# A nanobody on the surface of a winged helix-turn-helix domain

The surface this nanobody covers is the side of a helix, set with a phenylalanine and leucines, together with the loop that follows it and a few neighbours from both ends of the chain. It belongs to our target, a winged helix-turn-helix domain-containing protein from Actinomycetes.

Target sequence: MHLTPTEFDLLLCLAGEPGTVLTRERLLAEVWGWPGASGTRTVDSHVKALRAKIGADRVRTVHGVGYALETGAGR

Starting nanobody: EVQLVESGGGLVQAGESLRLSCAASGSLGSKYAVGWYRQPPGKQREGVAAINSEDFIIYAESVKGRFAISKANAKNTVYLQMNSLRPEDTAVYYCKVTQGGKAYWGQGTQVTVSS

The two are predicted to dock like this:
Amino acid sequence: MHLTPTEFDLLLCLAGEPGTVLTRERLLAEVWGWPGASGTRTVDSHVKALRAKIGADRVRTVHGVGYALETGAGR
Amino acid sequence: EVQLVESGGGLVQAGESLRLSCAASGSLGSKYAVGWYRQPPGKQREGVAAINSEDFIIYAESVKGRFAISKANAKNTVYLQMNSLRPEDTAVYYCKVTQGGKAYWGQGTQVTVSS
Repeated sequence: MHLTPTEFDLLLCLAGEPGTVLTRERLLAEVWGWPGASGTRTVDSHVKALRAKIGADRVRTVHGVGYALETGAGR
Repeated sequence: EVQLVESGGGLVQAGESLRLSCAASGSLGSKYAVGWYRQPPGKQREGVAAINSEDFIIYAESVKGRFAISKANAKNTVYLQMNSLRPEDTAVYYCKVTQGGKAYWGQGTQVTVSS
């Protein structure tokens, strides 16, 4: 798989707490360096790109909250 | 606070191997990820390989099949085995630990691959 630098950072961030839902706000702060940011689709767009590269079943959406990495369920 | 010490860098010829180590100062617990990044001369730092507490592994496409990441939990150490090295692998290699919502970086170790 070919990950952009931001996609690698996003995946590493999710992988640091596998199975845990990380909020969009937390991902913006940790991956983009935008603490306190909200109301953007930047995280959603990058998760879409990441799903296309590593498999849609590897990243779980929790609507209204954020995203989690599924390392055991998706094979 | 986690302190990280990288080691294993050096000067090698193309086609040779090196093994990098990233030793953490204490237990990483049950949820963490460790990534290797590199910064080639005059370029931006880029992700190379990562492993997490559940053995989920990521490789950059440019190193897939040549590099292997592994961990020794009893030693709180992550390794990067770098085989079939090329001059374009020349960079300062950094390890990064993500744990408890925080990131920690090592000081870096130089890898130079001559043709």

All structures and binding effects here are computed, not measured. Residues are numbered sequentially along each chain, so the nanobody's numbers may differ from standard antibody numbering.

In the starting model, the binder's A33, Y37, A50, I58 and K96 lie against the target helix that carries F8, D9, L11, L12 and A15. The binder's Y32 and N52 hydrogen-bond to the backbone at the end of that helix, while its K31 and E54 reach the loop around target P18. Each round edits the current lead, meaning the best design so far.

## CDR1 and the end of the helix

Round 1 pairs A33V in CDR1 with E54I in CDR2, and scoring suggests far poorer binding to the target. In the current lead, the binder's A33 rests on target L12 and A15, while its E54 lies against target P18 and hydrogen-bonds to T71. The variant cannot be placed reliably on the target, so there are no new contacts to read, and this round cannot separate the edits. Neither is kept.

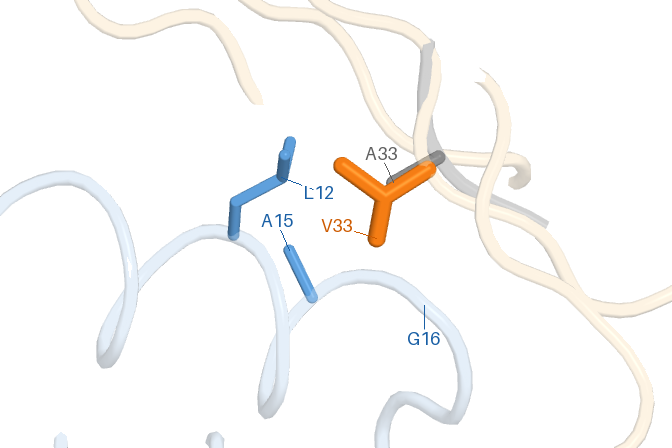
A33V, with the variant laid onto the earlier design's pose, showing the old side chain in gray, the new one in orange and target L12, A15 and G16 in blue. In every panel, a dashed line is a polar contact in that particular model; the text counts only contacts that most of the models share.

In round 2, the Y32K form of the binder is predicted to grip the target less tightly. The binder's Y32 makes a backbone-to-backbone hydrogen bond with target G16, whereas lysine only grazes A15 and G16. Next door, binder K31 loses its packing on target P18 and its hydrogen bond to T20, although binder E54 gains packing on target T71. Lysine has the same backbone atoms to offer, so the tyrosine ring may help by holding CDR1 in shape. Y32 stays.

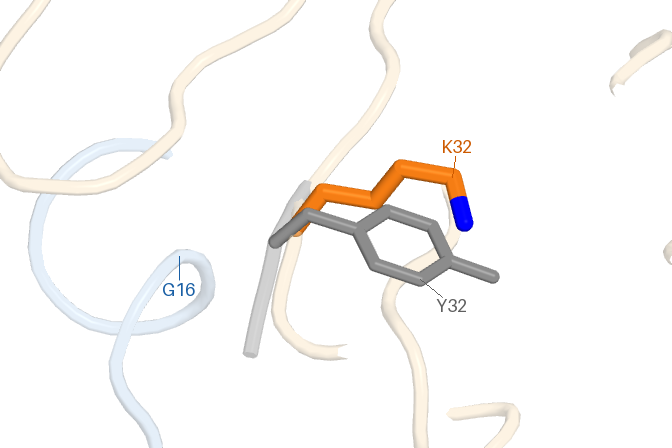
The binder's Y32K edit beside target G16.

Round 3 tries A33V alone, and it is a large predicted loss for binding. Alanine's fit against target L12 and A15 again gives way to a complex too uncertain to interpret. Valine is therefore enough to upset the starting design, perhaps because this version of the interface cannot settle around its branched side chain. The starting design remains the current lead.

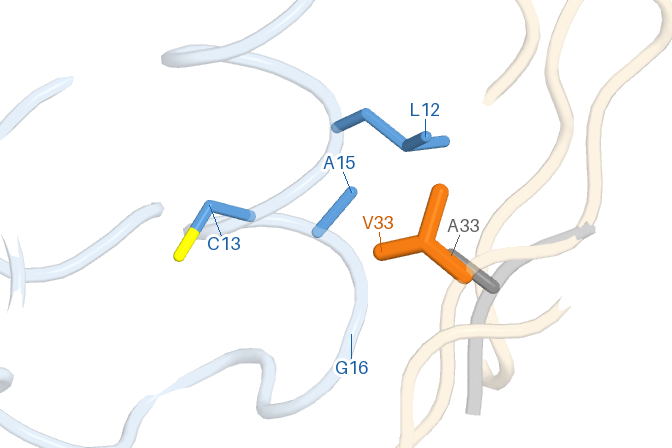
A33V laid onto the earlier design's pose, with target L12, C13, A15 and G16.

## CDR3 and the flank of the helix

Round 4 puts T98P on the binder, and predicted affinity rises relative to the current lead. Threonine only skims target L12 and G16, but proline packs against L12 and C13. Elsewhere, binder K31 gains a hydrogen bond to the backbone of target P18, and binder A33 gives up its packing on target L12. Proline's compact, nonpolar ring plausibly suits this greasy spot, and it may also stiffen CDR3. T98P is carried forward.

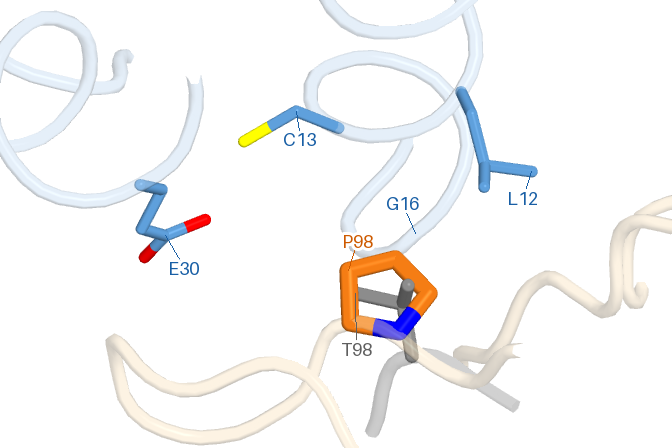
T98P among target L12, C13, G16 and E30.

Scoring G100K with K102Y in round 5 suggests roughly unchanged binding. The new lysine lies against target R26, which glycine hardly reached, while binder position 102 stays at the fringe of target E30 with either side chain. Any benefit from the added packing may be offset by bringing positive charges together. Both edits are left behind.

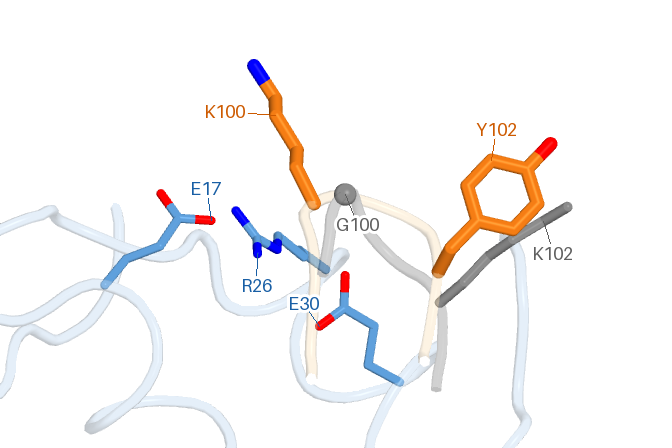
G100K and K102Y near target E17, R26 and E30.

The K96Y form of the binder, in round 6, is expected to grip about as tightly as the current lead. Tyrosine rests on target L12 just as lysine does. The binder's A50 and I58 gain packing on that leucine while its P98 loses it, which looks more like a redistribution of contact than a better fit. K96 stays.

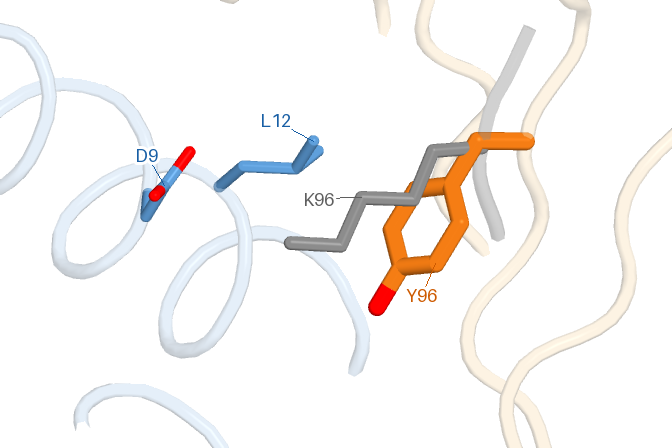
K96Y next to target D9 and L12.

## CDR1 and CDR2 across the helix face

Round 7 combines V34I and A50M, and the pair is a predicted gain for binding. Binder position 34 has only glancing contact with target L12 before and after. At position 50, alanine by now only brushes target F8 and L12, whereas methionine packs against F8, L11 and L12. Binder F56 also gains contact with target A15, while binder I58 comes off target F8.

A long, flexible, nonpolar side chain is a natural match for this hydrophobic patch. That makes methionine the likelier contributor, though the edits are not tested apart. Both join T98P in the current lead.

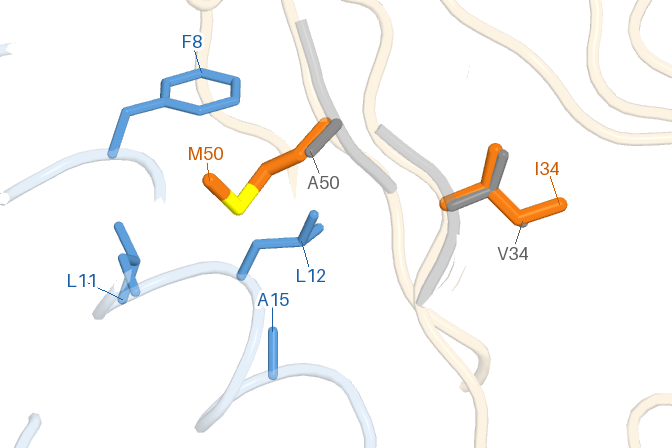
A50M and V34I with target F8, L11, L12 and A15.

Round 8 places A33V and S53N on the binder, and modelled affinity falls below that of the current lead. Valine touches target L12 and G16 as well as the A15 that alanine already meets. Binder position 53 remains barely within reach of target P18. The contacts do not explain the loss, and it cannot be assigned to either edit. Both are dropped.

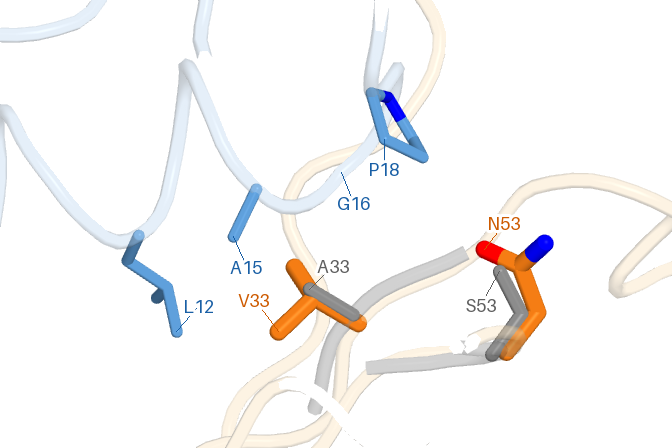
A33V and S53N with target L12, A15, G16 and P18.

Round 9 returns to A33V with E54I, now on the current lead, and scoring suggests essentially unchanged binding. Valine again spreads over target L12, A15 and G16, and isoleucine takes over glutamate's packing on target P18 and T71. Binder E61 gains packing on target M1, while binder P98 loses target C13.

The same pair fares far worse in round 1, so the edits adopted since then appear to make the interface more tolerant. With no advantage to show, the pair is not kept.

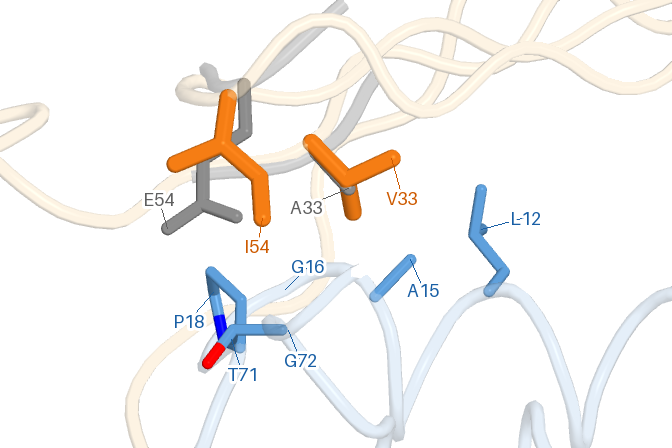
A33V and E54I with target L12, A15, G16, P18, T71 and G72.

## Around the rim of the interface

In round 10, the binder carrying S30P and I57L is predicted to hold the target about as tightly as before. Neither position makes lasting contact with the target, with the old side chains or the new, which probably explains why so little happens. The current lead is unchanged.

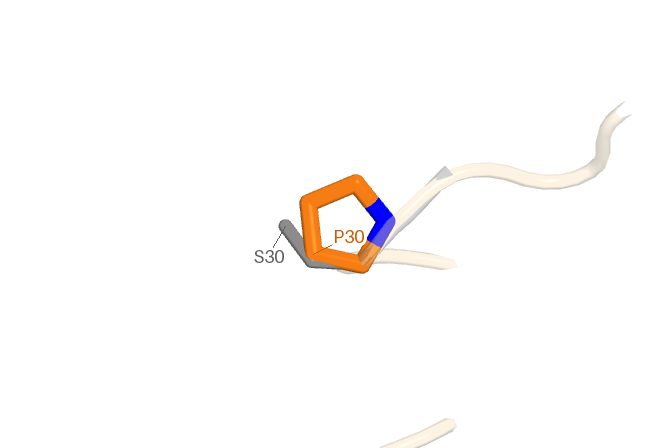
S30P on the binder, with no target residue close enough to be drawn.

G35A with F56R, in round 11, is a large computed loss for binding. The binder's F56 nestles among target L11, A15, R58 and L69. Arginine keeps only the contact with target R58, and places its own positive charge close to it. Meanwhile, binder K31 loses its hold on target E17 and P18.

New contacts do appear. The added alanine packs on target F8 and L12, where glycine only skimmed L12. Binder E54 hydrogen-bonds to the backbone of target G72, and binder I58 and P98 reach target L3 and G16, respectively. Lost aromatic packing and charge repulsion are a plausible reason for the result, but G35A may share the blame. Neither edit survives.

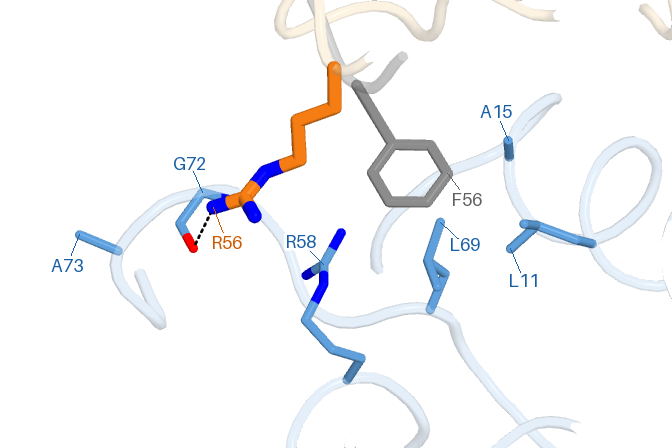
F56R among target L11, A15, R58, L69, G72 and A73.

Round 12 puts G100S on the binder, and predicted affinity roughly matches the current lead. Glycine lightly touches target E17 and R26, and serine adds only an equally faint contact with E30. As in round 5, this position seems to have little influence. G100 stays.

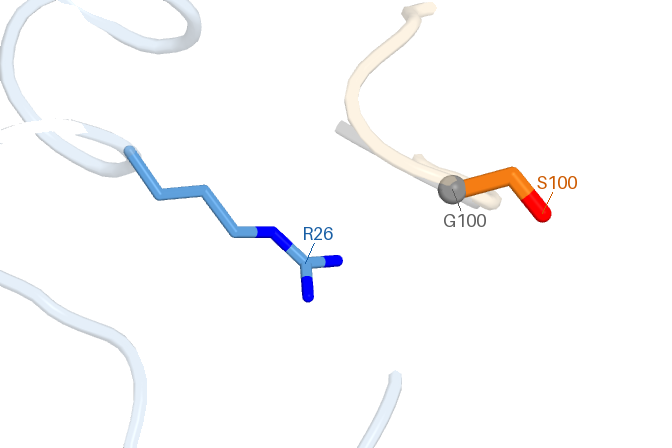
G100S beside target R26.

## Where the helix meets the loop

Scoring Y32H with N52D in round 13 suggests much poorer binding. The binder's N52 packs on target A15 and hydrogen-bonds to its backbone, but aspartate makes no stable contact. Histidine at binder position 32 loses the backbone bond to target G16. Binder K31 also loses its packing on target E17 and its bond to P18, and binder E54 leaves P18. A new backbone hydrogen bond from binder G100 to target E17 does not make up the difference.

Asparagine's amide can donate a hydrogen bond to a backbone carbonyl. Charged aspartate cannot, and negative charge is generally unwelcome at a helix's C-terminal end. Either edit could contribute, and both are discarded.

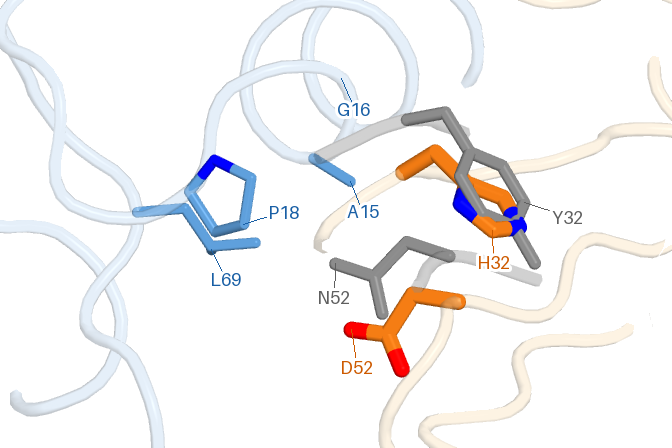
N52D and Y32H with target A15, G16, P18 and L69.

The round 14 form of the binder, with K31H and K96S, is modelled as gripping less tightly. Binder K31 lies along target E17 and P18 and hydrogen-bonds to the P18 backbone, whereas histidine merely brushes G16 and P18. Binder K96 forms a salt bridge with target D9 in the current lead and rests on L12, and the short serine keeps only a faint touch on L12. Binder A33 regains target L12, but binder E54 slips off target T71. Both lysines seem to supply useful reach, though their shares cannot be separated. Both are retained.

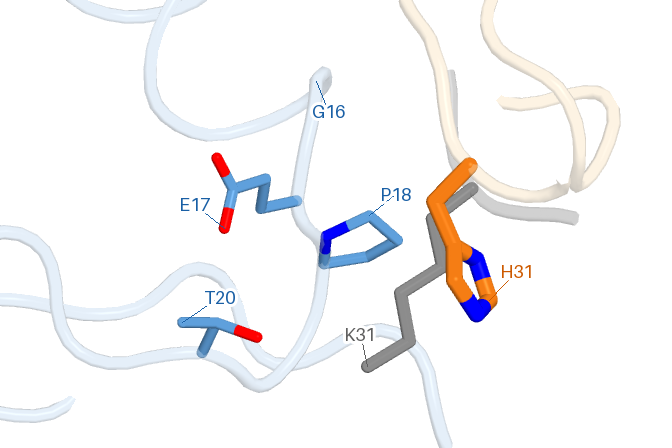
K31H near target G16, E17, P18 and T20.

Round 15 brings Y32G and G101K, together a predicted loss for binding. With glycine at binder position 32, the backbone bond to target G16 disappears, and binder K31 lets go of target E17 and P18. Binder position 101 only trades faint contact with target R26 and E30 for faint contact with A29 and E30. Variants with lysine, histidine and glycine at position 32 all lose the same bond, supporting the idea that tyrosine organizes CDR1. The edits are set aside.

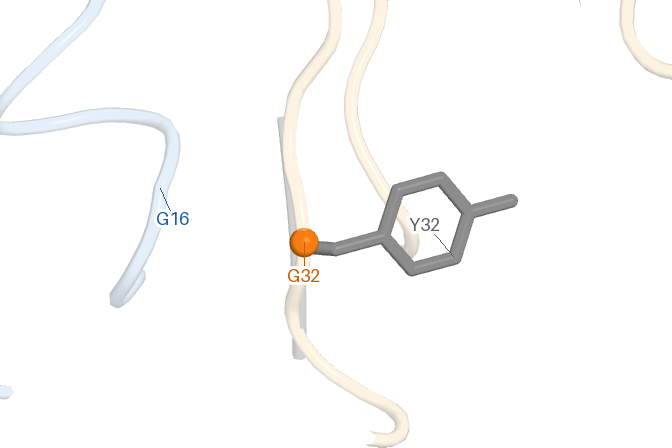
Y32G beside target G16.

## The patch around target F8 and L12

Round 16 puts M50A and K102L on the binder, and computed affinity drops relative to the current lead. Methionine's packing on target F8, L11 and L12 shrinks to alanine's light touch on F8 and L12. Binder F56 loses target A15, although binder I58 returns to target F8 and binder Y37 gains packing on target D9. Position 102 stays marginal to target E30.

This largely reverses the contact changes of round 7 while binder I34 is still present. It strengthens the case for methionine, although K102L prevents a clean test. Neither edit is adopted.

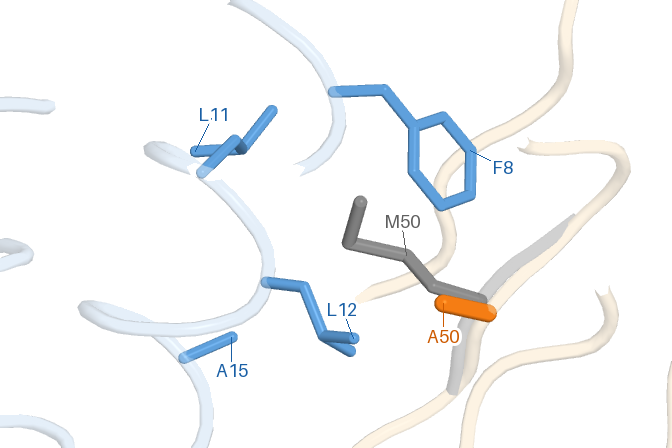
M50A facing target F8, L11, L12 and A15.

## The whole interface

The best design overall is the one from round 7. It carries V34I, A50M and T98P, and is predicted to bind far better than the starting nanobody, with a confidently modelled interface.

Final sequence: EVQLVESGGGLVQAGESLRLSCAASGSLGSKYAIGWYRQPPGKQREGVAMINSEDFIIYAESVKGRFAISKANAKNTVYLQMNSLRPEDTAVYYCKVPQGGKAYWGQGTQVTVSS

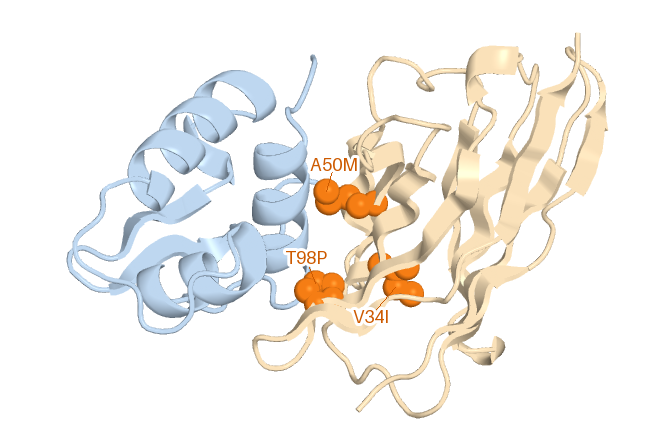
The whole final complex, with the target in pale blue, the binder in pale orange and the side chains that differ from the start as orange spheres.

The predictions favor a binder that covers target F8, L11, L12 and C13 with nonpolar side chains. Here that means a long, flexible methionine at binder position 50, a compact proline at 98 and an aromatic ring at 56, supported by Y37 and I58. Polar contacts surround this core: binder Y37 and K96 engage target D9, while binder K31, Y32, N52 and E61 hydrogen-bond to the target's backbone. The favored design keeps a long lysine at 31, tyrosine at 32 and a neutral amide at 52. Position 96 accepts tyrosine in an earlier lead, so reaching target L12 may matter as much as charge there.

The predictions argue against replacing binder Y32. From paired edits, they also caution against positive charge beside target R58, negative charge at the backbone of target A15, and short side chains at binder positions 50 and 96. Alanine is the safer choice at 33, where tolerance of valine depends on the rest of the design. The edits tried at binder positions 30, 57, 100 and 102 offer no predicted gain. What the models reward is a closer nonpolar fit to the helix, with the hydrogen bonds at its end left intact.